The target is 2-oxo-4-hydroxy-4-carboxy-5-ureidoimidazoline decarboxylase from Heyndrickxia. Its site is a largely helical surface mixing aromatic, polar and charged side chains, and a 66-residue minibinder meets it with two helices.

Target sequence: MMLTIHELNQATQDEFVEQLGGIFEHSPWIPKKAAFFRPFSSLDELHRTMVQIVENSGEDLKLALIREHPNLGERIAMSEDSVSEQKGAGLCDLTRDEYEKFKTANAQYMEKFGFPFILAVRGKNKGQIYGAMLARLDNSREEEIETALQQIYQIAYFRLEELFRTSIENERMEDHEFRSAE

Starting binder: METRVERVQRLIRRHARRHQHAVEKYNELKDTDPEMARLAFSLIIQSIENLQRSFALLIEAIEEAQ

Predicted starting complex, target first:
């Protein structure tokens, strides 16, 4: 079902939370708090408010949010093992050496940080994903928590866009020029 | 047809209304729900930052129109 920002502003708290329940993995506390700050005038304001709710939370909640997400590096490394059963677009193109590199980098990431590797993958190829894994291995733990959260925020934005595609497209046409400058 | 200056002015008004709304929420919460009041305060700060960026955009739009 397509939703508009106006409809969300008019919804009950329970409806608001239910409609936004898939934006952040298993984290209904985020839309519960966001509902209090209605009305929102755009997807961007809703997204910024939800991001600020996470930013304003303690480290324990931030780590819990990160740990709710699937480990992307592990999923990519496992895709070679499933090739004969389910050929996904683009996943069958990894060489054996590439699979081993992903597996090794993922193991190093998990050993160093103790939480899953999270990356917003829309528009990225596997070389870019591997490069991101390597670059992020150089982060401190505190830097990587922030980086993982930024990826979660981007995933959340993509999910909001998908949820509100028709309404978001109309609001984006009105505000597009200004959003890219911010 | 709306000019770039007019579009940025509309953006400024939106951020100003968002700022006012966050202040109202802070005042509602400050004596009853400190956690939500801190969140409202962070939204006040965010709206100020957005206003500052929007003023920079306004200056650019005015210079471009000349």
């Amino acid at each position: 079902m397509m939703l508009t920002i106006h409809e969300l502003n008019q919804a009950t708290q329970d409806e608001f939370v239910e409609q936004l329940g898939g934006i952040f993995e298993h984290s209904p506390w985020i839309p519960k708090k966001a509902a209090f700050f209605r009305p929102f005038s755009s997807l961007d304001e809703l997204h910024r408010t939800m991001v600020q709710i996470v930013e304003n939370s303690g480290e324990d909640l931030k780590l819990a949010l990160i740990r709710e997400h699937p480990n992307l590096g592990e999923r990519i490394a496992m895709s070679e093992d499933s090739v004969s059963e389910q050929k996904g677009a683009g996943l069958c193109d990894l060489t054996r050496d590439e699979y081993e590199k992903f597996k090794t980098a993922n193991a190093q990431y998990m050993e160093k940080f103790g939480f899953p590797f999270i990356l917003a993958v829309r528009g990225k190829n596997k070389g870019q994903i591997y490069g991101a894994m390597l670059a992020r291995l150089d982060n401190s733990r505190e830097e990587e928590i922030e980086t993982a959260l930024q990826q979660i925020y981007q995933i959340a934005y993509f999910r909001l866009e998908e949820l509100f595609r028709t309404s978001i497209e109309n609001e984006r046409m009105e505000d597009h020029e200004f959003r890219s400058a911010e | 047809m709306e000019t770039r200056v007019e579009r940025v002015q509309r953006l400024i008004r939106r951020h100003a209304r968002r700022h006012q709304h966050a202040v109202e929420k802070y005042n509602e919460l400050k004596d009853t729900d400190p956690e939500m009041a801190r969140l409202a305060f962070s939204l006040i700060i965010q709206s100020i930052e957005n206003l500052q960026r929007s003023f920079a955009l306004l200056i650019e739009a005015i210079e471009e129109a000349q």

Nothing here is measured experimentally: structures and binding effects alike are computed predictions.

At the start, binder helix 1 runs from target Glu177 and Phe178 to target Phe36 and Phe37, while helix 2 covers target Lys33, Phe37, Thr49 and Gln52. Each trial edits the template, meaning the best binder so far.

Problem: Binder Arg4, early in helix 1, only grazes target Glu177 and Phe178. What does Arg4Gly do?

Solution: The variant ranks about the same, and the template stands. Gly4 makes no lasting contact, which suggests that the arginine contributes little in this design.

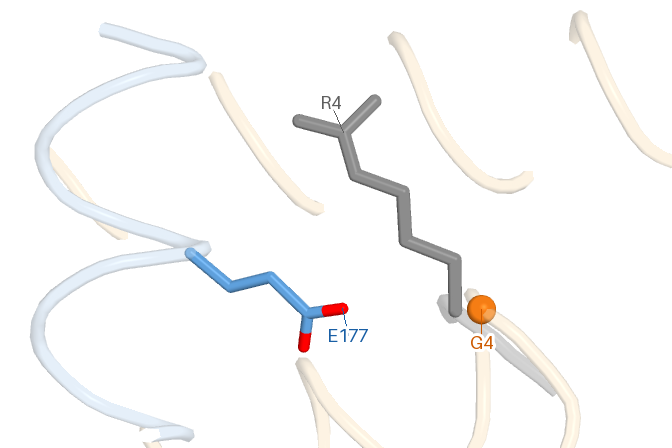
Arg4Gly near target Glu177, with the old side chain in gray, the new residue in orange and the target in blue. Here and below, any dashes link polar atoms that lie close in one sampled model; some don't hold up in repeat predictions, and the text doesn't count them.

Problem: In helix 2, binder Leu43 rests against target Phe37, Thr49 and Gln52, while binder Leu57 brushes target Ala181. How does Leu43His/Leu57Ile fare?

Solution: It ranks far worse and is discarded. The binder can no longer be placed with confidence. A polar histidine probably suits the surface beside target Phe37 less well than leucine, although neither edit is tested alone.

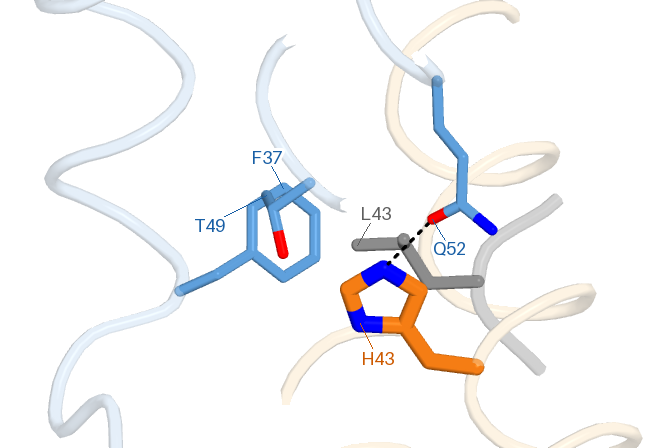
Leu43His with target Phe37, Thr49 and Gln52.

Problem: Binder Leu11 in helix 1 lies against target Phe178, and binder Ser42 in helix 2 touches target Gln52. What follows from Leu11Arg/Ser42Asn?

Solution: The pair is inferior by the score, so the template stays. Asn42 still touches target Gln52 and adds a hydrogen bond to target Asn56, but Arg11 finds no stable partner, and binder Leu43 loses target Thr49. Giving up a nonpolar contact with an aromatic ring may cost more than the new bond returns.

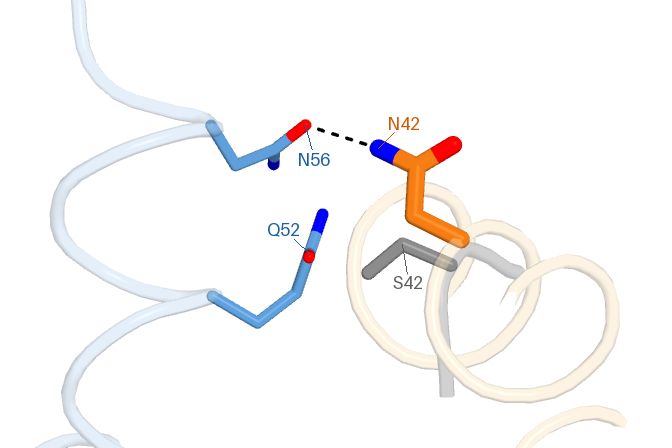
Ser42Asn with target Gln52 and Asn56.

Problem: Binder Glu28, late in helix 1, scarcely reaches target Phe36. What is the effect of Glu28Tyr?

Solution: The edit is predicted to improve binding and enters the template. Tyr28 settles against target Phe36, plausibly because an aromatic ring is a better neighbor for phenylalanine than a carboxylate is. Elsewhere, binder Arg4 gains a salt bridge to target Glu177, and binder Leu39 reaches target Asn56.

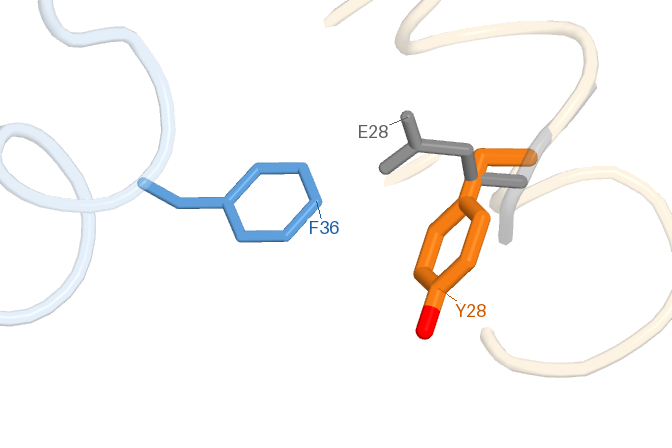
Glu28Tyr beside target Phe36.

Problem: Binder Lys25 in helix 1 lies along target Phe36 and Phe37 and hydrogen-bonds to the backbone of the former. Binder Ser54 in helix 2 touches target Phe178. How does Lys25Arg/Ser54Asp compare?

Solution: The calculation strongly disfavors it, and it is dropped. No reliable bound arrangement emerges. Arginine keeps the charge, but its broad tip may not fit where lysine does, and aspartate would bring a negative charge beside a nonpolar ring. Either could be responsible.

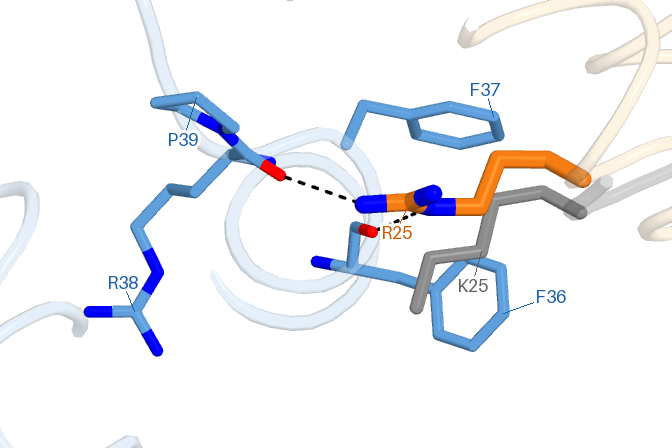
Lys25Arg with target Phe36, Phe37, Arg38 and Pro39.

Problem: Binder Lys25 sits at target Phe36 and Phe37, while in helix 2 Gln46 now leans on target Arg48 and binder Leu57 on target Phe178. What happens with Lys25Leu/Gln46Tyr/Leu57Phe?

Solution: This variant ranks far worse than the template, which is kept. Its placement is too uncertain for contacts to explain the result. Leucine cannot supply the lysine's hydrogen bond, and the new rings may crowd the interface.

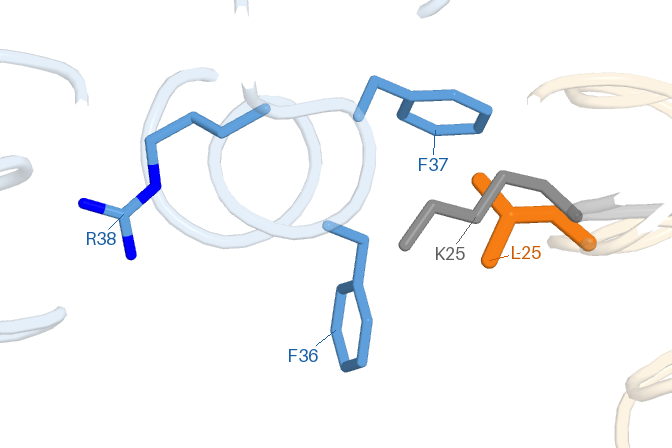
Lys25Leu with target Phe36, Phe37 and Arg38.

Problem: Binder Leu11 contacts target Phe178, binder Arg14 in the same helix forms salt bridges with target Glu174 and Asp175, and binder Leu43 meets target Phe37, Thr49 and Gln52. Where does Leu11Phe/Arg14Ser/Leu43Lys rank?

Solution: It is far inferior by the score and is set aside. Phe11 stays on target Phe178. Lys43 keeps target Phe37, hydrogen-bonds to target Thr49 and pairs with target Glu45. Ser14, however, holds nothing, and binder Arg10 also loses its salt bridge to target Glu174. Abandoning that acidic patch and partly burying a lysine are both plausible costs.

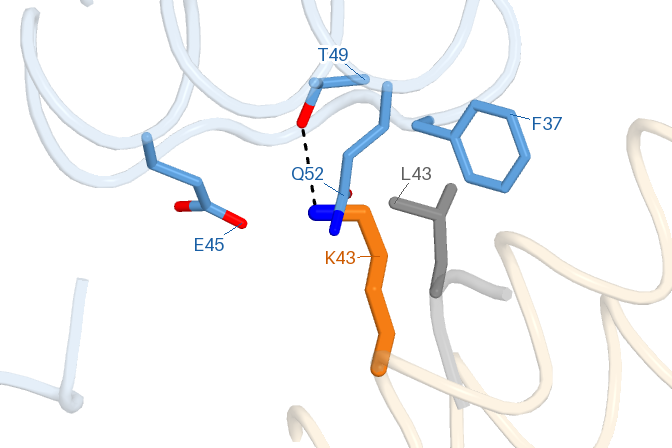
Leu43Lys with target Phe37, Glu45, Thr49 and Gln52.

Problem: Binder Lys25 touches target Phe36 and Phe37 and bonds to the backbone there. What does Lys25Tyr do by itself?

Solution: It is predicted to impair binding severely, so lysine stays. The model gives no trustworthy placement. This single edit shows that position 25 is sensitive, perhaps because a slim, flexible chain can follow the rings and reach the backbone more easily than a rigid tyrosine can.

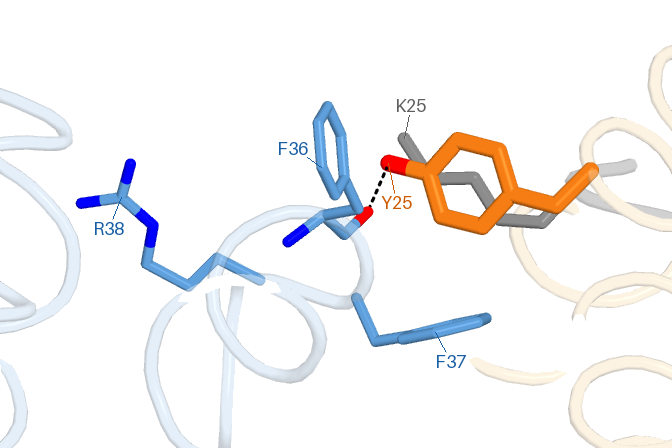
Lys25Tyr with target Phe36, Phe37 and Arg38.

Problem: Binder Arg53 in helix 2 makes only glancing contact with target Phe178 and Ser180. How does Arg53Leu turn out?

Solution: It ranks worse and is not kept. Leu53 has no persistent contact. On the other helix, binder Arg4 and Arg10 lose their salt bridges to target Glu177 and Glu174, and binder Leu11 leaves target Phe178. The arginine's charge may help hold this acidic stretch of the target in place.

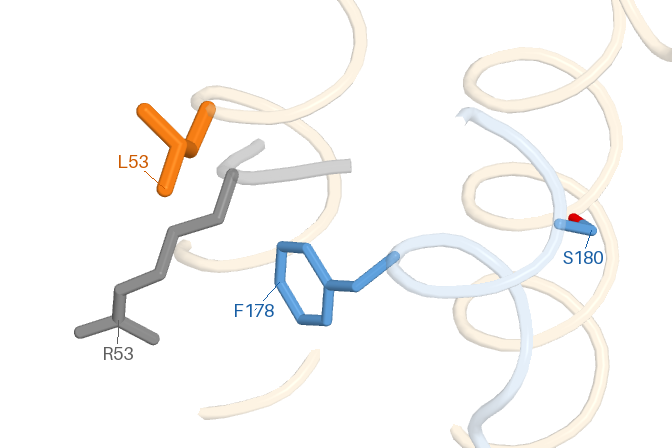
Arg53Leu with target Phe178 and Ser180.

Problem: In helix 2, binder Leu39 nestles among target Phe37, Gln52, Ile53 and Asn56, and binder Ala40 also touches target Phe37. What comes of Leu39Phe/Ala40Val?

Solution: The pair is heavily disfavored by the calculation, leaving the template unchanged. The complex cannot be modelled with confidence. Both edits add bulk, so overfilling the space around target Phe37 is a reasonable guess.

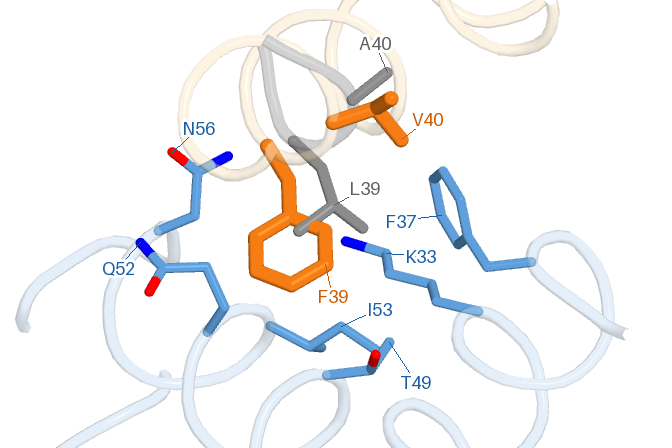
Leu39Phe/Ala40Val laid onto the earlier design's pose, with target Lys33, Phe37, Thr49, Gln52, Ile53 and Asn56.

Problem: Binder Arg18, midway along helix 1, hydrogen-bonds to target Thr49 and the backbone of target Phe37 and Pro39, touches target Phe40 and pairs with target Glu45. In helix 2, binder Met36 covers target Lys33, Phe36 and Phe37, and binder Ser54 meets target Phe178. What about Arg18Ile/Met36Trp/Ser54Phe?

Solution: The combination ranks far worse and goes no further. There is no dependable pose to inspect. Isoleucine cannot reproduce the arginine's polar network, and the larger rings may clash, but the effects cannot be separated.

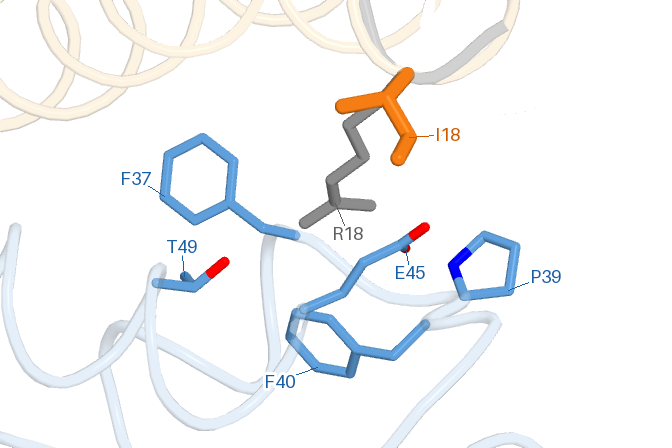
Arg18Ile laid onto the earlier design's pose, with target Phe37, Pro39, Phe40, Glu45 and Thr49.

Problem: Binder Arg18 holds its network around target Glu45, and binder Tyr28 rests on target Phe36. How does Arg18Glu/Tyr28Gln fare?

Solution: It is superior by the score and becomes the template. Glu18 forms a salt bridge with target Arg48, though it lies close to the like charge of target Glu45, and Gln28 has no lasting contact. Binder His21 shifts a hydrogen bond from the backbone of target Arg38 to that of Pro39. Binder Lys25 gains one to the target Arg38 backbone, as does binder Ser42 to target Asn56. These adjustments may offset the losses, but the contacts do not clearly explain the gain.

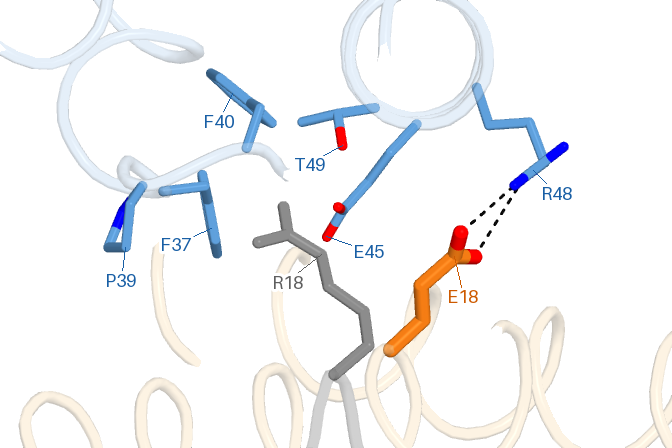
Arg18Glu with target Phe37, Pro39, Phe40, Glu45, Arg48 and Thr49.

Problem: Binder Lys25 now bonds to the backbone of target Phe36 and Arg38, and both it and binder Ala40 touch target Phe37. What does Lys25Tyr/Ala40Gly do here?

Solution: It is predicted to impair binding greatly, and the template holds. Tyr25 keeps target Phe37 and the bond to target Arg38 but loses the bond to target Phe36, while Gly40 hardly reaches target Phe37. Both losses may matter, and the earlier result with tyrosine alone makes that edit a suspect.

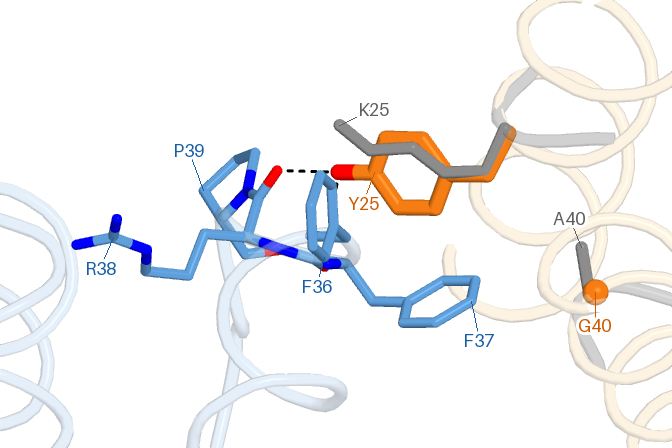
Lys25Tyr/Ala40Gly with target Phe36, Phe37, Arg38 and Pro39, the old binder laid onto the new pose.

Problem: Binder Leu29 in helix 1 currently has no stable partner, while binder Gln46 leans on target Arg48 and hydrogen-bonds to target Gln52. How does Leu29Val/Gln46Glu compare?

Solution: It is about level by the score, so neither edit is adopted. Val29 touches target Phe36, and Glu46 lies against target Arg48 and Gln52 without the hydrogen bond. A small gain and a small loss may cancel.

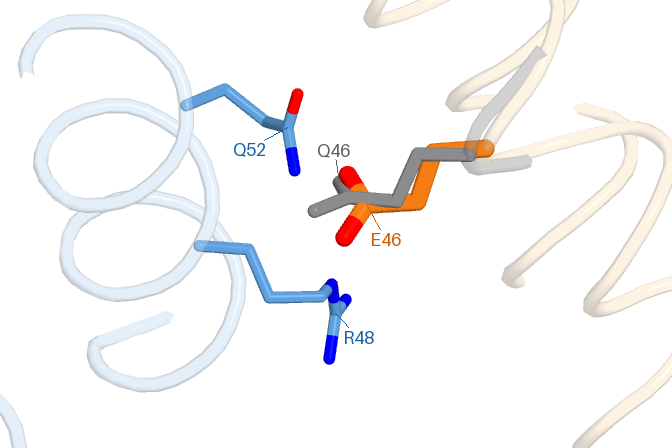
Gln46Glu with target Arg48 and Gln52.

Problem: Binder Glu18 pairs with target Arg48 near target Glu45, binder Ala22 in helix 1 makes no consistent contact, and binder Ser42 hydrogen-bonds to target Gln52 and Asn56. What results from Glu18Arg/Ala22Leu/Ser42Ala?

Solution: The calculation favors it, and all three edits join the template. Arg18 recovers its hydrogen bonds and its salt bridge to target Glu45, Leu22 reaches target Phe37, and Ala42 rests against target Gln52. Relieving charge repulsion and covering more of the aromatic ring could both help, though no edit can be credited alone.

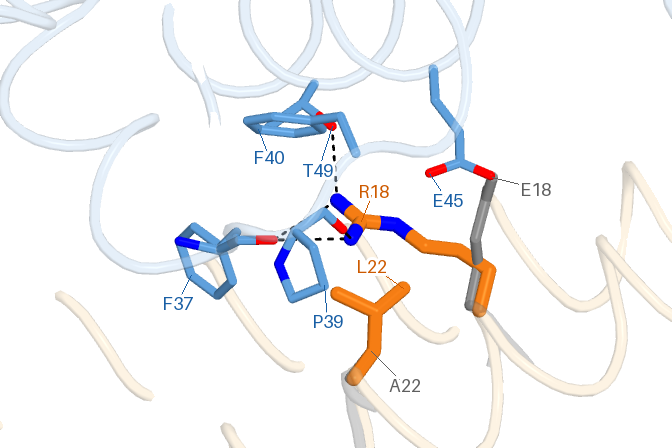
Glu18Arg/Ala22Leu with target Phe37, Pro39, Phe40, Glu45 and Thr49, the old binder laid onto the new pose.

This last template is the best design overall. It differs from the start by Ala22Leu/Glu28Gln/Ser42Ala, ranks far better, and has a confidently predicted interface.

Final binder: METRVERVQRLIRRHARRHQHLVEKYNQLKDTDPEMARLAFALIIQSIENLQRSFALLIEAIEEAQ

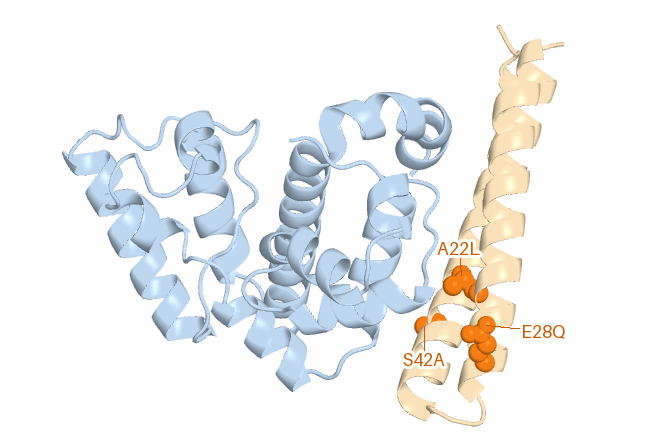
The final complex, with the target in pale blue, the binder in pale orange and side chains that differ from the start as orange spheres.

The predictions favor a binder that covers two aromatic patches. Around target Phe36 and Phe37, they favor nonpolar side chains of fitting size, namely binder Leu22, Met36, Leu39, Ala40 and Leu43, with binder His21 and Lys25 bonding to the target backbone. At target Phe178, they favor binder Leu11 and Leu57, flanked by arginines at binder positions 7, 10, 14 and 53 that meet the target's acidic end. Between the patches, binder Arg18 links the target backbone with target Glu45 and Thr49, although glutamate is also accommodated there in one combination.

The clearest edits to avoid are Lys25Tyr and Arg53Leu, each disfavored alone. Combined edits also caution against other replacements of binder Lys25, extra bulk at binder positions 36, 39 and 40, polar or charged residues at 11 and 43, and loss of the positive charge at 14.